The target is holo-[acyl-carrier-protein] synthase from an Aerophobetes bacterium.

Target sequence: MMVKGVGIDIVEIDRVRNALQKWGDIFENKILTGEEISSKEKSSKGRVTFLAGRFAAKEAIFKSLGISIPYWQKLSILAGERGEPVVKFRKEILKESKVKNVKRILVSISHSKKYAVAQALVLG

Starting nanobody, numbered sequentially rather than by an antibody scheme: QVQLQESGGGLVQAGGSLRLSCAASGGTIDDYTMGWFRQAPGKEREFVAASQWGDGRTYYADSVRGRFTISRDNAKNTVYLEMNSLKPEDTAVYYCAATLDYISKPSVRRLYDFWGQGTQVTVSS

Predicted starting complex, target first:
Amino acid sequence: MMVKGVGIDIVEIDRVRNALQKWGDIFENKILTGEEISSKEKSSKGRVTFLAGRFAAKEAIFKSLGISIPYWQKLSILAGERGEPVVKFRKEILKESKVKNVKRILVSISHSKKYAVAQALVLG
Amino acid sequence: QVQLQESGGGLVQAGGSLRLSCAASGGTIDDYTMGWFRQAPGKEREFVAASQWGDGRTYYADSVRGRFTISRDNAKNTVYLEMNSLKPEDTAVYYCAATLDYISKPSVRRLYDFWGQGTQVTVSS
Repeated sequence: MMVKGVGIDIVEIDRVRNALQKWGDIFENKILTGEEISSKEKSSKGRVTFLAGRFAAKEAIFKSLGISIPYWQKLSILAGERGEPVVKFRKEILKESKVKNVKRILVSISHSKKYAVAQALVLG
Repeated sequence: QVQLQESGGGLVQAGGSLRLSCAASGGTIDDYTMGWFRQAPGKEREFVAASQWGDGRTYYADSVRGRFTISRDNAKNTVYLEMNSLKPEDTAVYYCAATLDYISKPSVRRLYDFWGQGTQVTVSS
């Protein structure tokens, strides 16, 4: 199995905070799927940090697939048993992918006080 | 929508073998990520094995790796779980599960959309 795509994204947490202050639930509901919103309540992270991490992760995944139009609602990043990010996406997103024969997508998310960063690897 | 029906469960002596079948209707298994889960009395439903859609990449729980094999027969639209070297701790109701979505960690139970009714496997010591 070989790496076929890599994506990274870094997000200023203050930009997400400001967007949440201005747009509230409208902004959050654009980025997060219903599944992600349902799972958010159990996170130890605050609302802003959680959203910043998911935003960065989805951007990293779109970049790793070469998808220029973000399909926020076709991609969920959920928590595994140890809290690790787990990717779930609608099969149709691959029609827009420049990467073919996708077998796995891996994602990692980290943050500090000022930034959230995510990396995605596409394997095939 | 896909419908799943398990079969092949039963009583077997420790060390024995059993093959479970999951027949699918209303959809082609080639389009689905397929999983097997099990639930022992008093325990949570736990992951056993999965086969990802596309090339059918397989995943196994550590407790069954090397003893169980998941496979597909696209012509029969059926997924199998071949269980060898069975132990009393393998006693459980076994469930077949499916989703159209890619799942980066197929062991996560809540990510599967469709479920069978289950088949009982009992391993006597």

Every structure and binding effect here is a computed prediction, not a measurement.

Q: Does Y102K, in the binder's CDR3 loop, do anything to predicted binding?

A: Yes, it weakens it. In the starting design, our current lead, Tyr102 pairs backbone to backbone with target Phe89, rests against Phe89 and Arg104, and hydrogen-bonds to the backbone of Ile105. With lysine, the model finds no reliable docking. A flexible, charged chain probably substitutes poorly for a ring here.

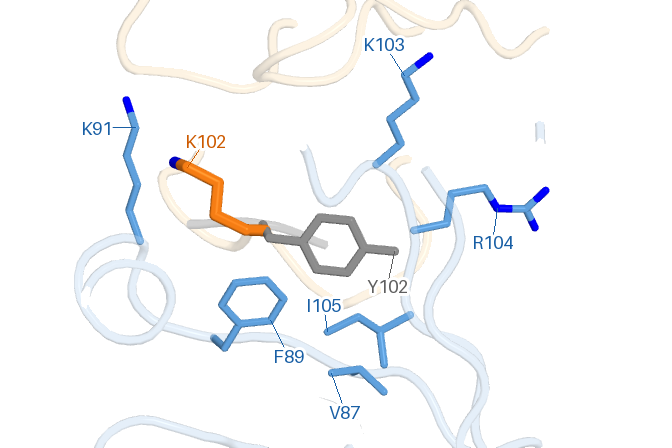
Y102K overlaid on the lead's pose near target Phe89, Arg104 and Ile105, with the old side chain gray, the new one orange and target residues blue. In every panel, a dashed line is a polar contact in that particular model; the text counts only contacts that most of the models share.

Q: I need a binder at least as good as the current lead. Is a candidate with W53N, R57K, D101A and D113N predicted to clear that bar?

A: No, it falls short. In the lead's CDR2, Trp53 lies against target Lys91 and Leu94, and Arg57 against Met1. In CDR3, Asp101 forms salt bridges with target Lys88 and Arg90, and Asp113 with Lys88. The candidate has no dependable placement. Losing the ring and the acids could both hurt, but their effects cannot be separated.

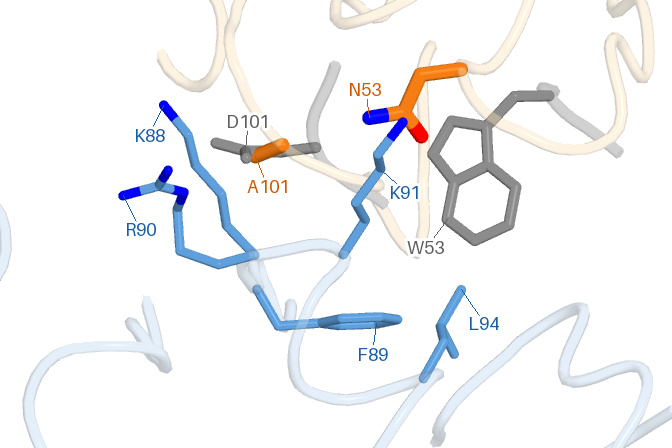
D101A and W53N beside target Lys88, Arg90, Lys91 and Leu94.

Q: Say we engineer I103F and L111V into CDR3. Gain, loss or no real change in modelled binding?

A: Loss. Binder Ile103 only grazes target Val86 and Val87, while Leu111 nestles against Leu78 and Lys88 and makes a backbone hydrogen bond to the latter. The mutated complex is uncertain. Phenylalanine may crowd the interface, or valine may be too short.

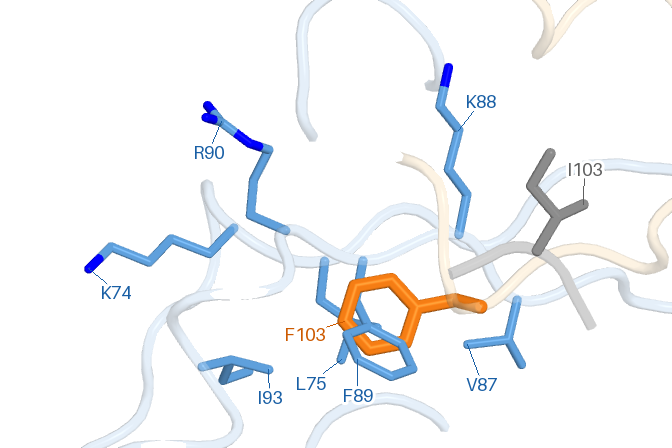
I103F overlaid on the lead's pose near target Leu75, Val87 and Phe89.

Q: Can S104P, in CDR3, be regarded as beneficial for engaging the target?

A: No, it is predicted to be detrimental. Binder Ser104 sits against target Val87 and hydrogen-bonds to its backbone through both main chain and side chain. The proline candidate yields no convincing complex. Proline has neither a backbone NH nor a hydroxyl, so it is probably ill suited to pairing with this strand.

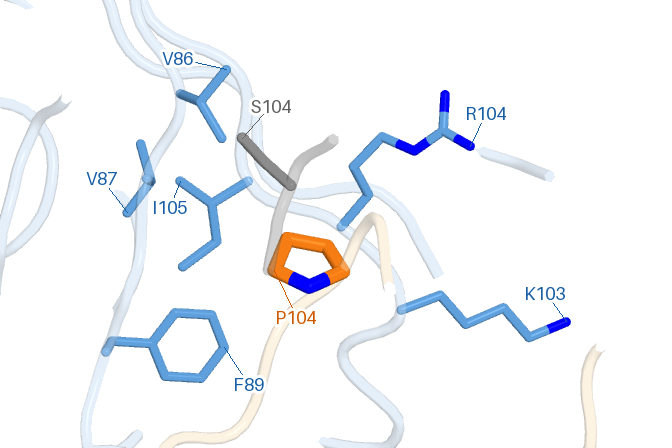
S104P beside target Val86, Val87 and Ile105.

Q: After D101K, how well is the binder expected to bind?

A: Probably less well than before. Binder Asp101 touches target Phe89 and balances the charges of Lys88 and Arg90. With lysine, no trustworthy pose emerges, plausibly because attraction to this basic patch turns into repulsion.

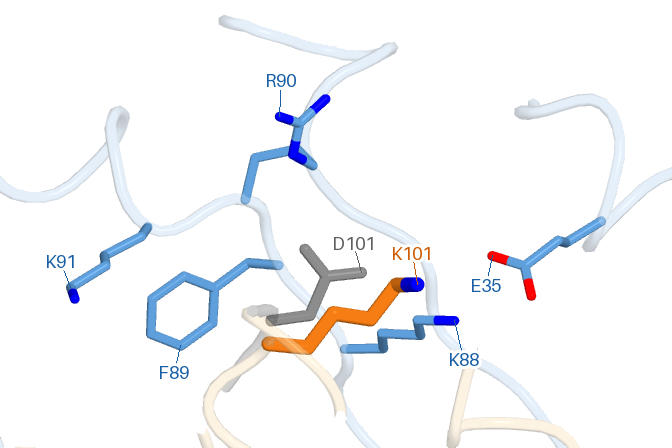
D101K overlaid on the lead's pose near target Lys88, Phe89 and Arg90.

Q: Could you check whether D55N, R57K, S104L and K105G together give the target a stronger partner than the current lead?

A: No, the prediction is a weaker one. Binder Asp55 forms a salt bridge with target Lys103, Arg57 touches Met1, Ser104 bonds to Val87, and Lys105 reaches Glu84 and Val86. The model cannot place the candidate securely. Losing the small, polar serine is one possible cause among several.

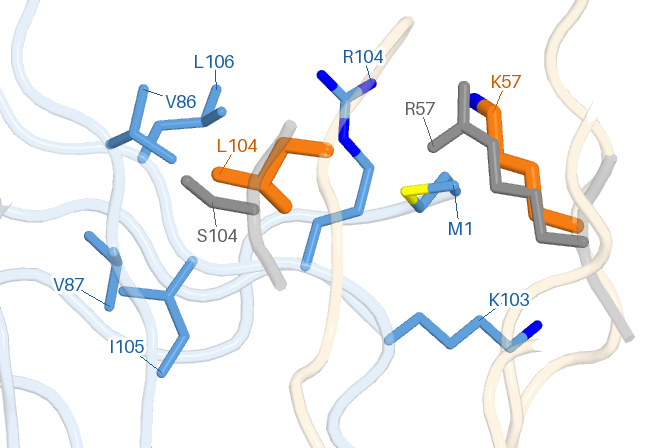
S104L and R57K overlaid on the lead's pose near target Met1, Val87 and Arg104.

Q: Does combining Y59Q, Y102E, S104I and L111E do anything to computed binding?

A: Yes, it weakens it. Binder Tyr59, in CDR2, just brushes target Arg104, but the other mutated residues all meet the strand running from Val87 to Phe89. No reliable docking remains. Acids in place of a ring and a leucine may forfeit nonpolar contact, while isoleucine lacks serine's hydroxyl.

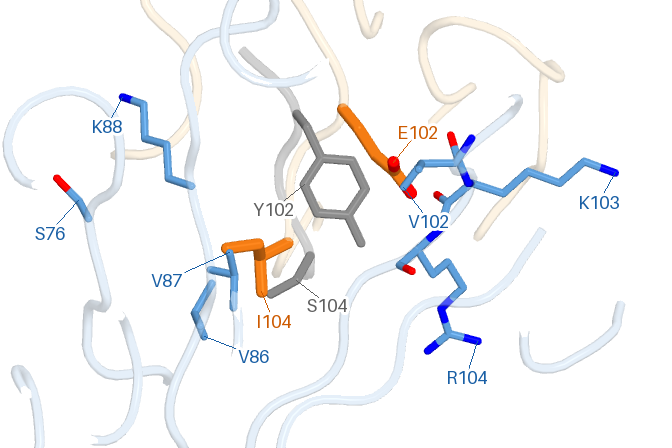
Y102E and S104I overlaid on the lead's pose near target Val87, Lys88 and Arg104.

Q: Is a candidate with Y102R and D113E predicted to at least match the current lead?

A: No, it falls short, and its placement is unresolved. Glutamate keeps the charge that binder Asp113 offers target Lys88, though on a longer chain. Arginine puts a positive charge where the ring lies against target Phe89 and Arg104. That echoes Y102K, but D113E may also contribute.

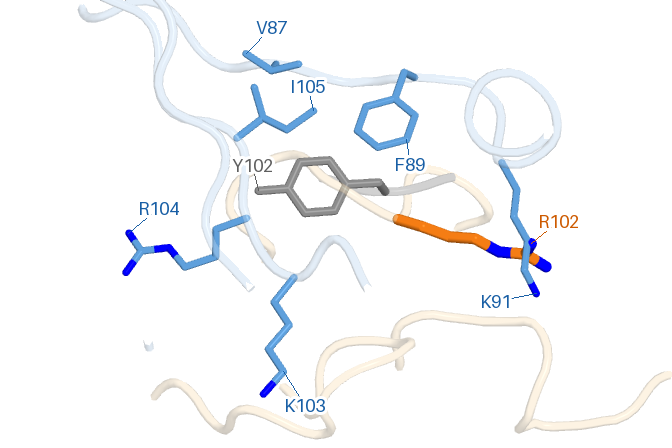
Y102R overlaid on the lead's pose near target Phe89, Arg104 and Ile105.

Q: Say we introduce D31Q, W53Y, Y59Q and L100Y. Gain, loss or no real change in predicted binding?

A: Loss. Binder Asp31, in CDR1, forms a salt bridge with target Lys91, and Trp53 covers Lys91 and Leu94. Tyr59 and Leu100, the latter in CDR3, make little contact. The candidate has no settled pose. A weaker hold on this helix or extra bulk at position 100 might explain it.

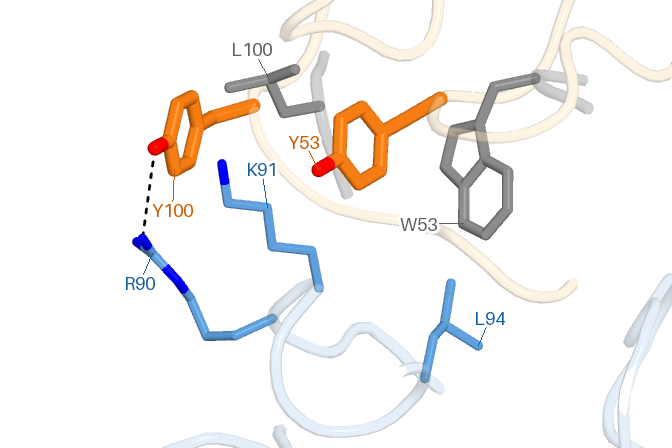
W53Y and L100Y beside target Arg90, Lys91 and Leu94.

Q: Can D55F, R57N, L111R and D113N together be regarded as beneficial?

A: No, they are predicted to be detrimental, leaving no credible complex. They remove the acids that pair with target Lys103 and Lys88, shorten the side chain touching Met1, and put a positive charge where binder Leu111 meets Lys88. Poorer charge matching is a reasonable guess, though no single mutation can be blamed.

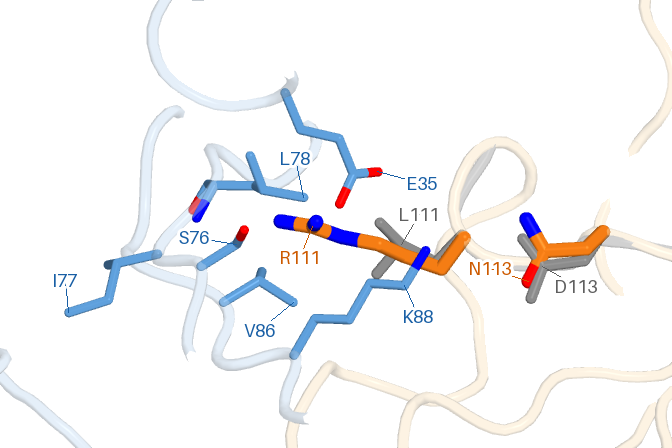
L111R and D113N overlaid on the lead's pose near target Glu35, Leu78 and Lys88.

Q: After K105S, in CDR3, how well is the binder expected to bind?

A: Probably about as well as before. Serine keeps the contact with target Val86. It gives up the salt bridge to Glu84 but also removes a positive charge near Arg82, and these effects may cancel. The starting design remains the current lead.

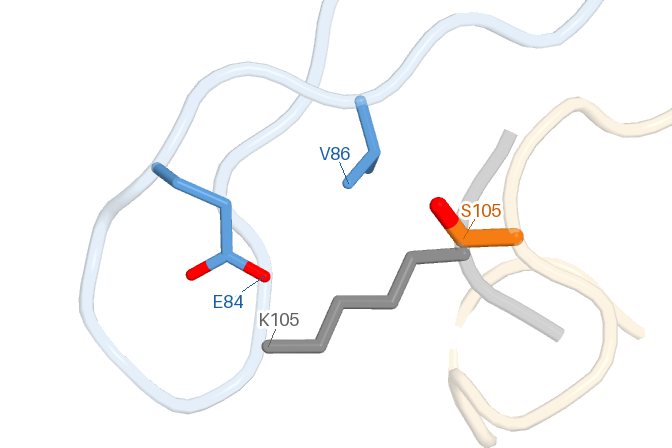
K105S beside target Glu84 and Val86.

Q: Would you check whether Y102F gives the target a stronger partner than the current lead?

A: Yes, the prediction is a stronger partner. Removing the hydroxyl costs the hydrogen bond to target Ile105, but the backbone pairing with Phe89 survives. The ring now nestles among target Phe89, Val102 and Ile105, and binder Ser104 also touches Ile105. This nonpolar cluster appears to suit a plain aromatic ring, consistent with the poorer results for charged replacements. Y102F is carried forward.

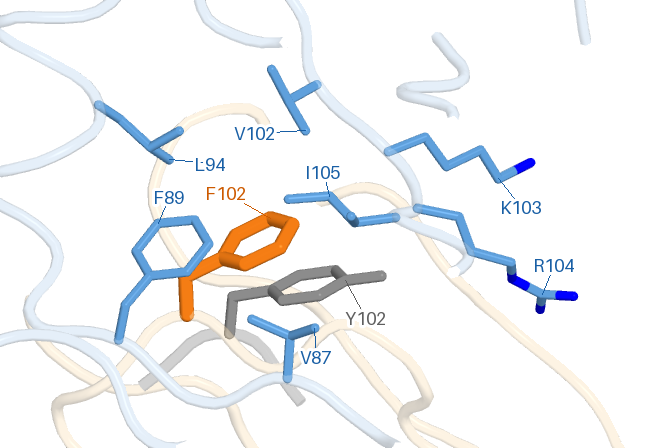
Y102F among target Phe89, Val102 and Ile105.

Q: Does S104L alone do anything to the predicted binding of this lead?

A: Yes, it weakens it greatly. Binder Ser104 fits against target Val87 and Ile105 while bonding to the Val87 backbone. With leucine, the model finds no reliable arrangement. As with proline and isoleucine, the lost hydroxyl and added bulk are likely reasons.

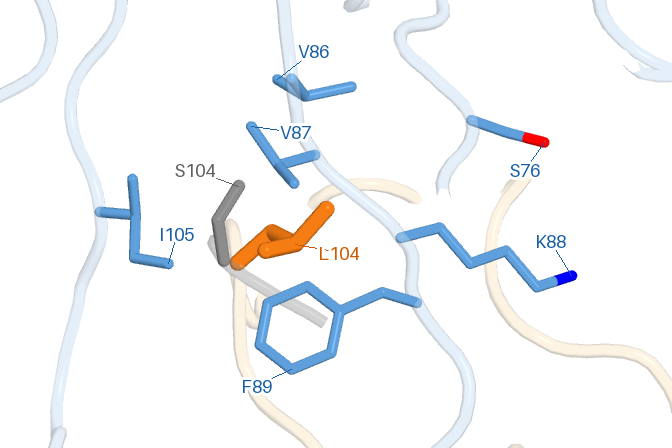
S104L overlaid on the lead's pose near target Val87, Phe89 and Ile105.

Q: I still need at least the current lead's predicted binding. Does a candidate with Y59F and L100S clear that bar?

A: Yes, and surpasses it. In the current lead, binder Tyr59 hydrogen-bonds to the backbone of target Lys103, whereas Phe59 makes no lasting contact. Position 100 only skims Lys91 with either side chain. Elsewhere, binder Asp55 gains a salt bridge to Lys103, Phe102 gains contact with that lysine, Arg57 shifts from it to Met1, and Asp31 loses its bridge to Lys91. These mixed changes do not clearly explain the improvement. Both mutations are kept.

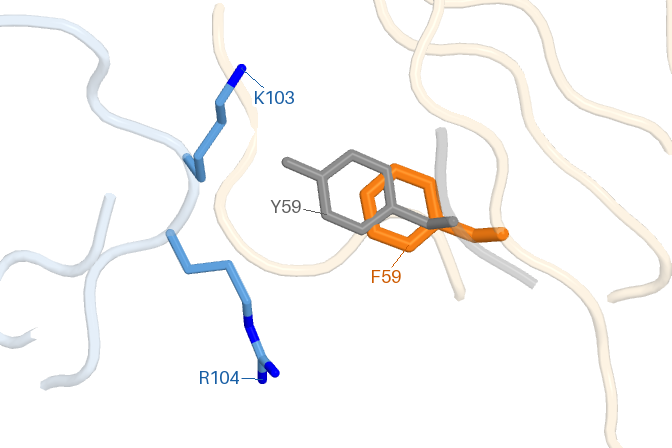
Y59F beside target Lys103 and Arg104.

Q: Say we add Q52R, D55N, R57K and K105D. Gain, loss or no real change in modelled binding?

A: Gain. In CDR2, Arg52 hydrogen-bonds to the backbone of target Lys103, which Gln52 scarcely reached. Asn55 loses the salt bridge to that lysine, and Lys57 lies against it despite their like charges. Binder Asp105 trades contacts with target Glu84 and Val86 for a salt bridge with Arg104. Binder Ser104 adds backbone pairing with Ile105, and Arg109 a salt bridge with Glu81. The new bonds probably outweigh the losses, but the credit belongs to the set, which is carried forward.

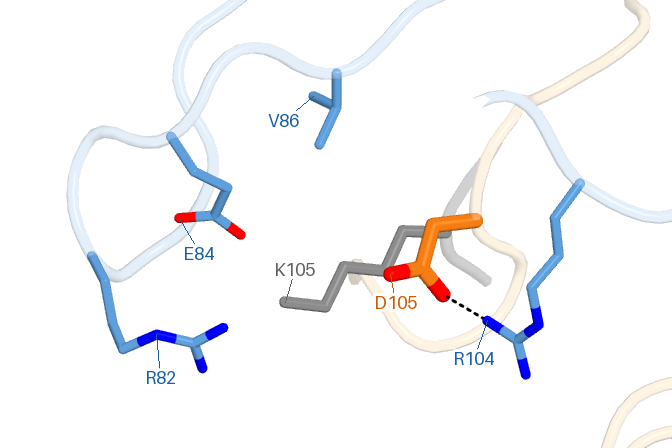
K105D with target Arg82, Glu84, Val86 and Arg104.

Q: Can T99W, in CDR3, be regarded as beneficial for engaging the target?

A: No, it is predicted to be highly detrimental. Binder Thr99 makes only glancing contact with target Lys88, yet tryptophan leaves no dependable pose. The large ring may crowd the interface or distort the loop. The current lead stands.

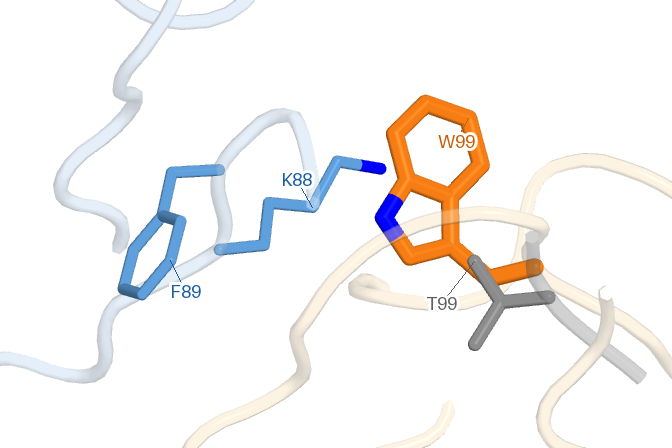
T99W beside target Lys88 and Phe89.

The best design overall carries Q52R, D55N, R57K, Y59F, L100S, Y102F and K105D. It has a confidently modelled interface and is predicted to bind far better than the start.

Final sequence: QVQLQESGGGLVQAGGSLRLSCAASGGTIDDYTMGWFRQAPGKEREFVAASRWGNGKTFYADSVRGRFTISRDNAKNTVYLEMNSLKPEDTAVYYCAATSDFISDPSVRRLYDFWGQGTQVTVSS

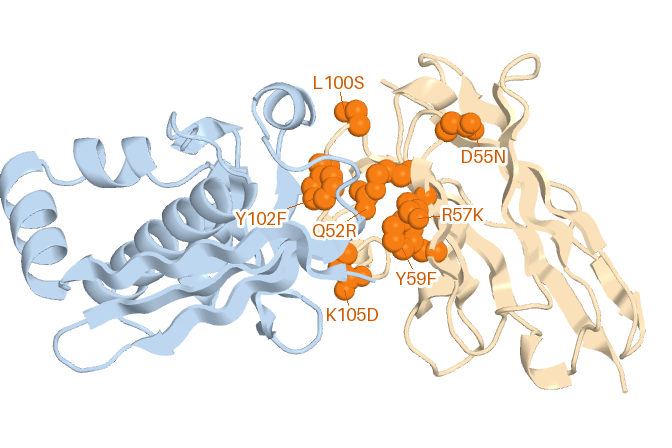
The final complex, with the target pale blue, the binder pale orange and side chains that differ from the start as orange spheres.

The predictions favor a CDR3 that pairs its backbone with target Val87, Phe89 and Ile105. They favor phenylalanine at binder position 102, against target Phe89, Val102 and Ile105, and a small, hydrogen-bonding serine at 104. Binder Asp101 should stay acidic to meet target Arg90.

Other supports are present in the best design but never tested singly. Binder Asp113 and Leu111 hold target Lys88, Trp53 covers Lys91 and Leu94, Arg52 bonds to the Lys103 backbone, Asp105 pairs with Arg104, and Arg109 with Glu81. Position 105 appears tolerant, and the salt bridges from binder positions 31 and 55 appear dispensable. The predictions argue against positive charge at binder position 101, charged side chains at 102, proline or bulky nonpolar residues at 104, and a large ring at 99.